# Designing a nanobody against a ClpX-type ZB domain

The target is a ClpX-type ZB domain-containing protein from an Afipia species.

Target sequence: MAKTLFYCNFCGRSQHEAEVMVAGPLVYICDECVDIAVQIVADKRATDKLTADAKRCTFCTPERVHA

Starting nanobody, numbered sequentially along the chain: QVQLVESGGGLVQAGGSLRLSCAASGRTDSILYIGWFRQAPGKEREIVGAIHLTFGVPYYADSVRGRVTISRDYAQNTVYLQMNSLKPEDTAVYYCAAKLKSGKSKDLGPEDFAYWGQGTQVTVSS

Here is the predicted structure of the unmutated complex.
Amino acid sequence: MAKTLFYCNFCGRSQHEAEVMVAGPLVYICDECVDIAVQIVADKRATDKLTADAKRCTFCTPERVHA
Amino acid sequence: QVQLVESGGGLVQAGGSLRLSCAASGRTDSILYIGWFRQAPGKEREIVGAIHLTFGVPYYADSVRGRVTISRDYAQNTVYLQMNSLKPEDTAVYYCAAKLKSGKSKDLGPEDFAYWGQGTQVTVSS
Repeated sequence: MAKTLFYCNFCGRSQHEAEVMVAGPLVYICDECVDIAVQIVADKRATDKLTADAKRCTFCTPERVHA
Repeated sequence: QVQLVESGGGLVQAGGSLRLSCAASGRTDSILYIGWFRQAPGKEREIVGAIHLTFGVPYYADSVRGRVTISRDYAQNTVYLQMNSLKPEDTAVYYCAAKLKSGKSKDLGPEDFAYWGQGTQVTVSS
């Protein structure tokens, strides 16, 4: 009897090694890779906020704003 | 089968820096993480940090946080441990180790790594 193995398209672990496998159209991502991806996205968002906050302070100097 | 070879150990003064290398060979496509561990005399082997080979995301133990950097060279299958602001407490044998894709645990303890290098001595003098 043939059994189909599904592999995480990120790390290459199969459904037998991964605790959870999330499916898309002919693609899969495992729970560990989802957790890492969440961390990467969170880090990027935090960095972008720091950049945006620094730029906002620059533009809000009294000499440059007549509000 | 995976072979790991550490290099770069030696004697350094406190406050100094040292870079260790871990060269991997064999079935390197089977490796999920490369980790760095250390063992001081009379102590248990402890994690220093690890790097996920797909994403390149490093993880560090609290005891070395802010003083070490783990990076990789994709072309040469080599992982580096850069250690800065070294303290006498960092004196230990340093090991690199490989956690395989076939392992089921999400943890990064010594028991979760299947292959180990021979170790390289790092000595930090005061």

All structures and binding effects described here are computed predictions, not laboratory measurements.

## CDR2 and the target helix

What happens when the nanobody's threonine 54 goes to alanine and valine 57 to tyrosine?

Result: The pair is predicted to improve binding greatly and becomes the parent, the design to beat. Val57 touched only target Ile40, whereas Tyr57 lies along helix residues Ile36, Gln39 and Ile40 and hydrogen bonds to Asp43. Ala54 gives up threonine's contacts with target Phe10 and rests on Cys11. Tyrosine's reach is a plausible explanation, though neither substitution is tested alone.

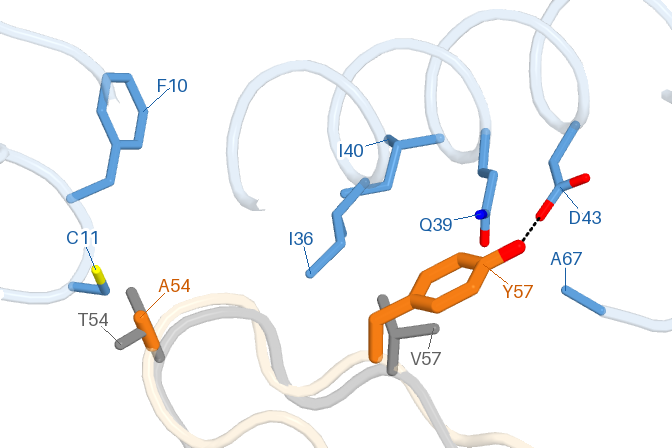
Threonine 54 to alanine and valine 57 to tyrosine near target Phe10, Cys11, Ile36, Gln39, Ile40 and Asp43, with old side chains gray, new ones orange and target residues blue. The close-ups each come from a single predicted structure, whose polar contacts are dashed; only those that persist from model to model count as bonds in the text.

What about tyrosine 57 to leucine with lysine 101 to tyrosine, in CDR3?

Result: This mutant is a far poorer predicted binder and cannot be placed reliably on the target. Leucine cannot hydrogen bond to target Asp43, and Lys101 had engaged target Cys11 and Arg13. Either substitution could be responsible.

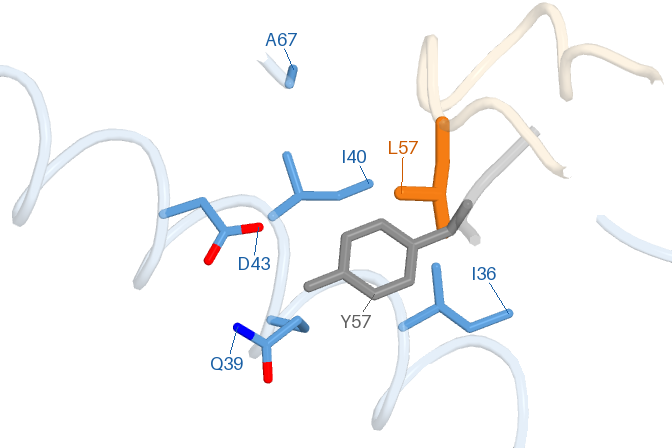
Tyrosine 57 to leucine beside target Ile36, Gln39, Ile40 and Asp43.

## CDR1 and CDR2 around Cys11 and Cys33

How does leucine 32 to methionine fare in CDR1?

Result: It is predicted to impair binding. Leu32 sits against target Cys11 and Arg13, while methionine keeps Arg13 but trades Cys11 for Glu32. The longer, more flexible chain may fit this spot less well.

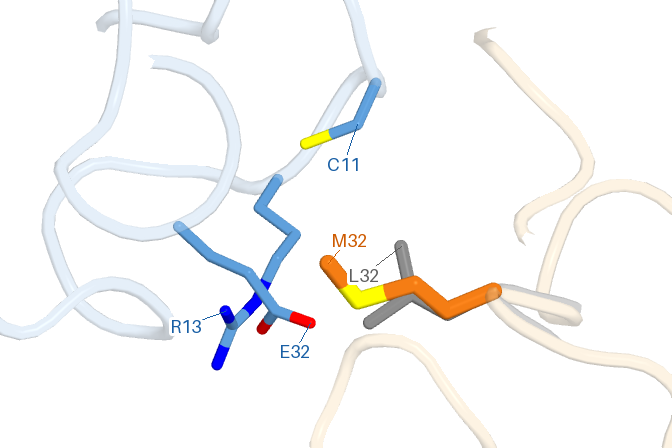
Leucine 32 to methionine near target Cys11, Arg13 and Glu32.

What does phenylalanine 55 to tyrosine do in CDR2?

Result: The mutant is a poorer predicted binder. The ring still meets target Phe10, Cys33, Ile36 and Ile40, and adds a hydrogen bond to the Cys33 backbone. That bond may not repay the cost of taking a hydroxyl out of water and into an oily patch.

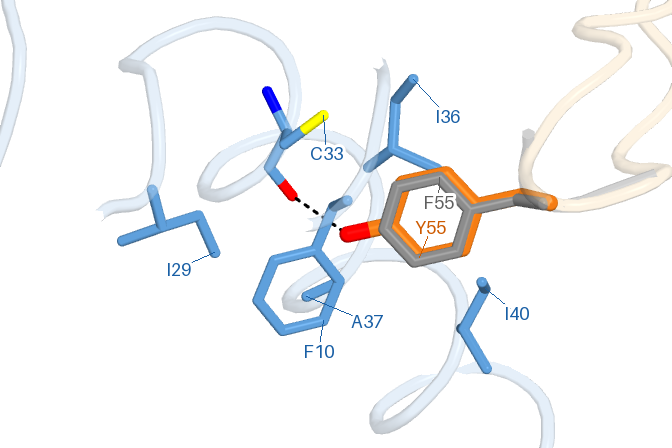
Phenylalanine 55 to tyrosine among target Phe10, Cys33, Ile36 and Ile40.

And histidine 52 to phenylalanine?

Result: This is a better predicted binder and the new parent. Histidine touched only target Ile36, but phenylalanine also covers Glu32 and Cys33, and the nanobody's Tyr59 now meets target Gln39. A broad, nonpolar ring seems to suit the start of the helix.

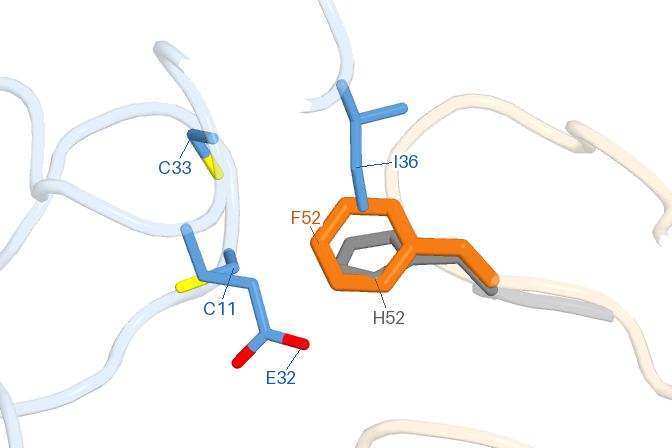
Histidine 52 to phenylalanine beside target Glu32, Cys33 and Ile36.

## CDR3 near His16

Does lysine 104 to arginine matter?

Result: Predicted binding is essentially unchanged, so the parent stays. Lysine hydrogen bonds to the backbone of target His16, while arginine only grazes Glu19, suggesting that the bond contributes little.

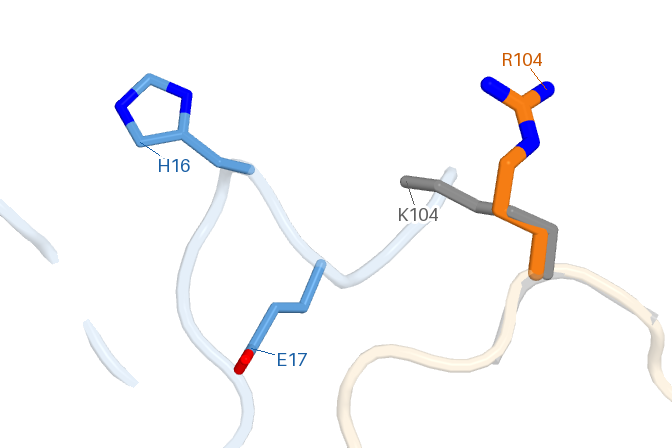
Lysine 104 to arginine near target His16 and Glu17.

## Along the helix from Glu32 to Asp43

What comes of tyrosine 33 to lysine with phenylalanine 52 to lysine?

Result: The pair is predicted to impair binding severely, leaving no dependable bound arrangement. Both nanobody rings lay against target Glu32, with Tyr33 hydrogen bonding to it and Phe52 also covering Cys33 and Ile36. Positive charge might seem a match for glutamate, but lysines probably replace that packing poorly.

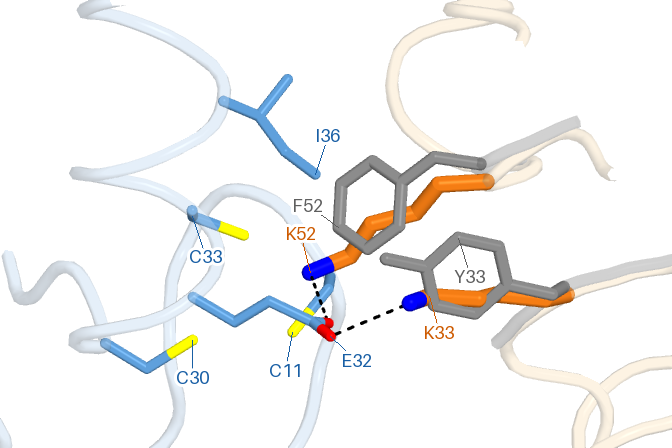
Tyrosine 33 to lysine and phenylalanine 52 to lysine around target Glu32, Cys33 and Ile36.

How about tyrosine 57 to threonine with tyrosine 59 to glutamine?

Result: This mutant is a poorer predicted binder. Thr57 retains only target Ile36, losing Gln39, Ile40 and Asp43, and Gln59 drops tyrosine's packing and hydrogen bond with Gln39. Together, the smaller side chains appear to leave too much helix uncovered.

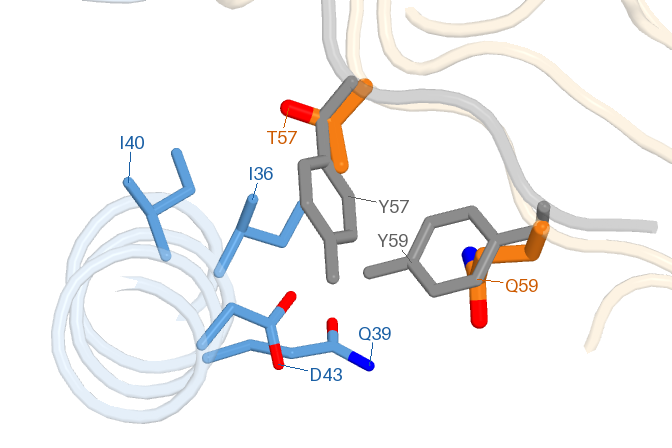
Tyrosine 57 to threonine and tyrosine 59 to glutamine along target Ile36, Gln39, Ile40 and Asp43.

## The target loop from Cys11 to Glu19

What follows from leucine 32 to phenylalanine with lysine 104 to alanine?

Result: The combination is predicted to impair binding. Phe32 keeps target Cys11 and Arg13 and reaches Glu32, which the nanobody's Phe52 stops touching. Ala104 has no lasting contact in place of the bond to target His16. Crowding at position 32 is possible, but the two effects cannot be separated.

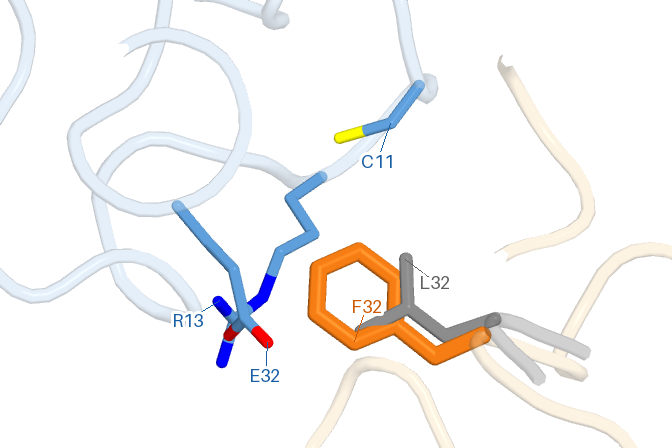
Leucine 32 to phenylalanine near target Cys11, Arg13 and Glu32.

And leucine 32 to valine with glycine 103 to valine?

Result: This mutant is a better predicted binder and becomes the parent. Val32 touches target Arg13 but no longer Cys11, and Val103 keeps glycine's backbone hydrogen bond to Arg13. The nanobody's Lys104 shifts from target His16 to Glu17, and Lys101 loses its bond to Cys11. These contacts do not explain the gain, though replacing glycine may stiffen CDR3 helpfully.

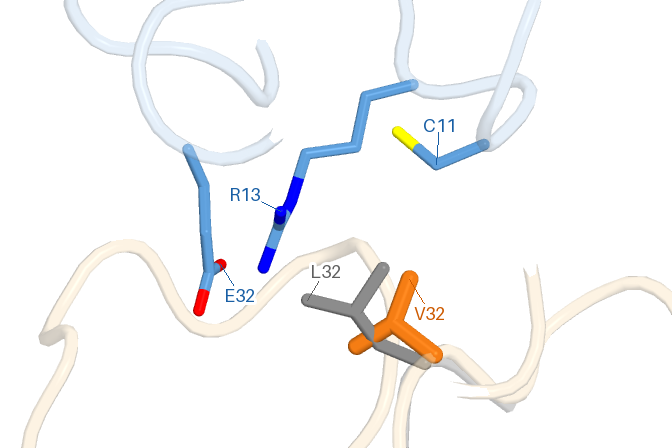
Leucine 32 to valine near target Cys11, Arg13 and Glu32.

What does lysine 104 to arginine do in this parent?

Result: It leaves predicted binding about level and is not kept. Arginine exchanges lysine's packing against target Glu17 and Glu19 for a hydrogen bond to the His16 backbone, apparently an even trade.

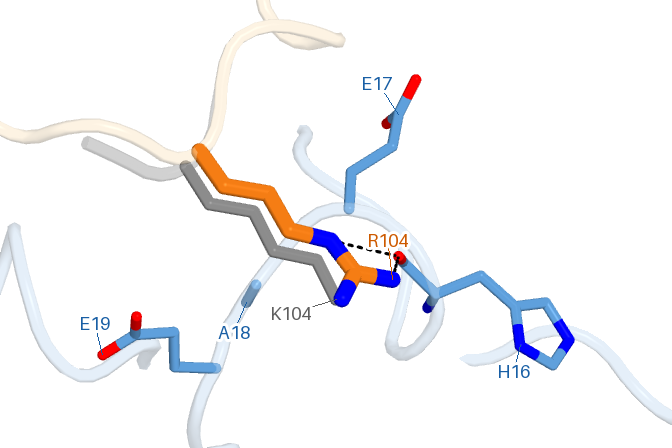
Lysine 104 to arginine beside target His16, Glu17, Ala18 and Glu19.

What if tyrosine 33 to tryptophan accompanies lysine 104 to arginine?

Result: Predicted binding again hardly moves, and the parent stands. Trp33 preserves the hydrogen bond to target Glu32 but packs against Ile36 instead, while Arg104 contacts His16 and Glu19. The nanobody's Tyr59 lets go of target Gln39, perhaps offsetting small gains elsewhere.

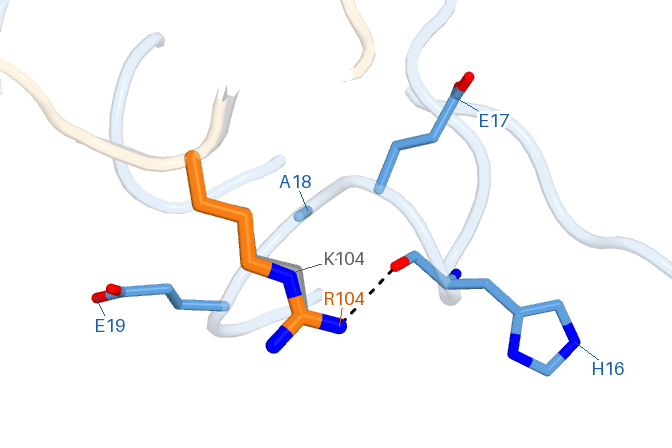
Lysine 104 to arginine near target His16, Glu17 and Glu19.

## CDR2 across Phe10 and the helix

How do alanine 54 to serine and tyrosine 57 to serine fare?

Result: They are predicted to impair binding. Ser54 stays on target Cys11 and adds a hydrogen bond to the Phe10 backbone. Ser57, however, merely brushes Ile36 and Ile40 and loses Asp43, while the nanobody's Tyr59 releases target Gln39. Reduced helix coverage is the likelier cause.

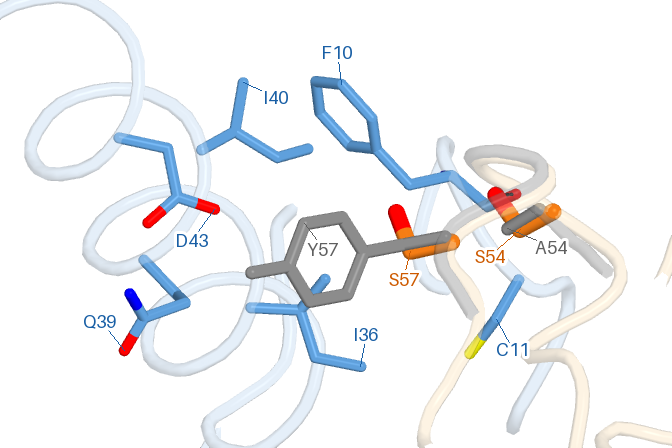
Alanine 54 to serine and tyrosine 57 to serine near target Phe10, Cys11, Ile36, Ile40 and Asp43.

What about tyrosine 33 to tryptophan with phenylalanine 55 to leucine?

Result: The mutant is a comparable predicted binder and is not adopted. Leu55 keeps target Phe10, Ile36 and Ile40 but misses Cys33. Trp33 holds Glu32 and adds Ile36, and the nanobody's Tyr59 again loses Gln39. Alongside tryptophan, at least, a smaller nonpolar residue seems adequate at 55.

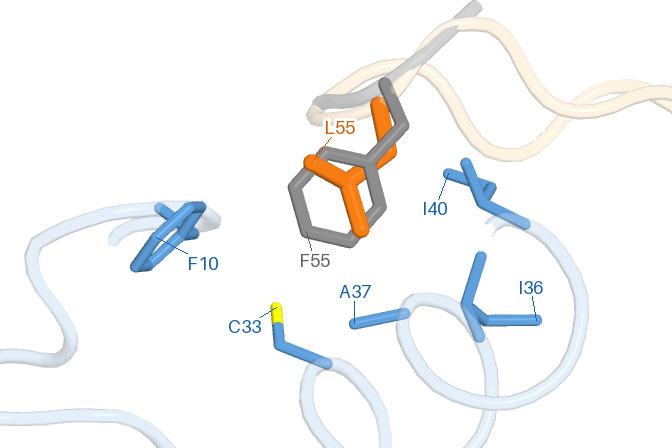
Phenylalanine 55 to leucine among target Phe10, Cys33, Ile36 and Ile40.

## Beside Glu17 and Ile36

Does serine 102 to lysine make a difference in CDR3?

Result: It is predicted to be neutral, so serine stays. Both residues only skim target Glu17, and the added positive charge forms no salt bridge.

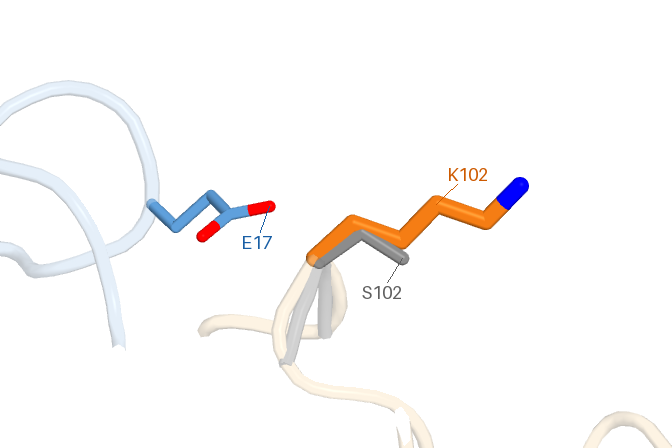
Serine 102 to lysine near target Glu17.

What happens with phenylalanine 52 to methionine?

Result: This substitution is predicted to impair binding. Like the original histidine, methionine touches only target Ile36, giving up Glu32 and Cys33. Being nonpolar appears insufficient without the ring's breadth.

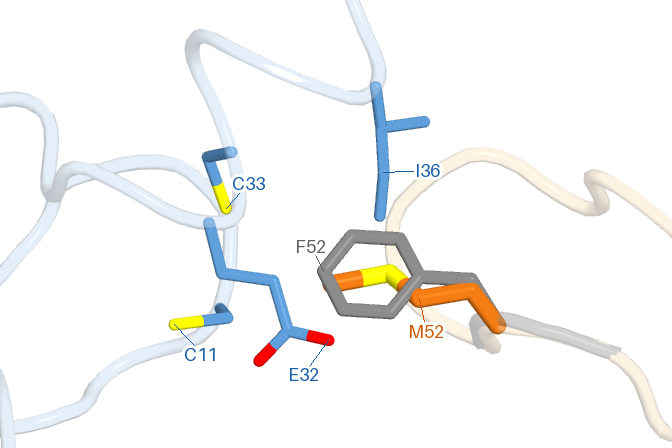
Phenylalanine 52 to methionine near target Glu32, Cys33 and Ile36.

## What this target wants

The best design carries Val32, Phe52, Ala54, Tyr57 and Val103. It is a far better predicted binder than the starting nanobody, with a confidently modelled interface.

Its sequence: QVQLVESGGGLVQAGGSLRLSCAASGRTDSIVYIGWFRQAPGKEREIVGAIFLAFGYPYYADSVRGRVTISRDYAQNTVYLQMNSLKPEDTAVYYCAAKLKSVKSKDLGPEDFAYWGQGTQVTVSS

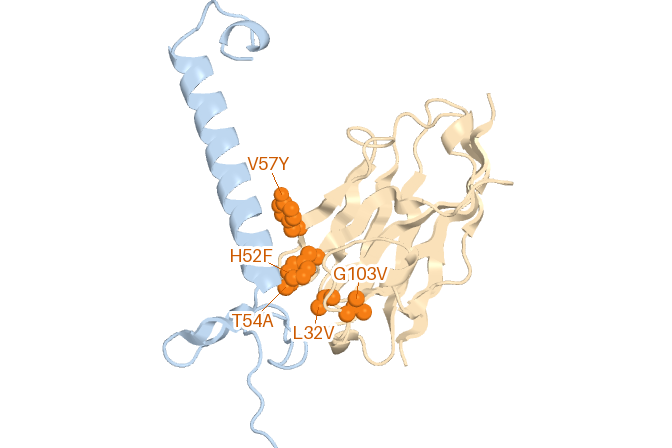
The final complex, with the target pale blue, the nanobody pale orange and side chains that differ from the start as orange spheres.

The predictions favor broad coverage of the target helix: Phe52 over Glu32, Cys33 and Ile36, a nonpolar residue at 55 between Phe10 and Ile40, and Tyr57 reaching Asp43. Tyr59 meets target Gln39, and either tyrosine or tryptophan at 33 can hydrogen bond to Glu32.

Along the target loop, the favored design has compact Val32 and Ala54, with Lys101 and Val103 holding Arg13 through their backbones. Its Lys106 forms salt bridges with target Asp31 and Asp35, though that position is never varied. Lysine at 102 and arginine at 104 bring no predicted gain.

The predictions argue against methionine at 32 or 52 and tyrosine at 55. On evidence from paired substitutions only, they also discourage phenylalanine at 32, smaller residues at 57, and lysines replacing the rings at 33 and 52.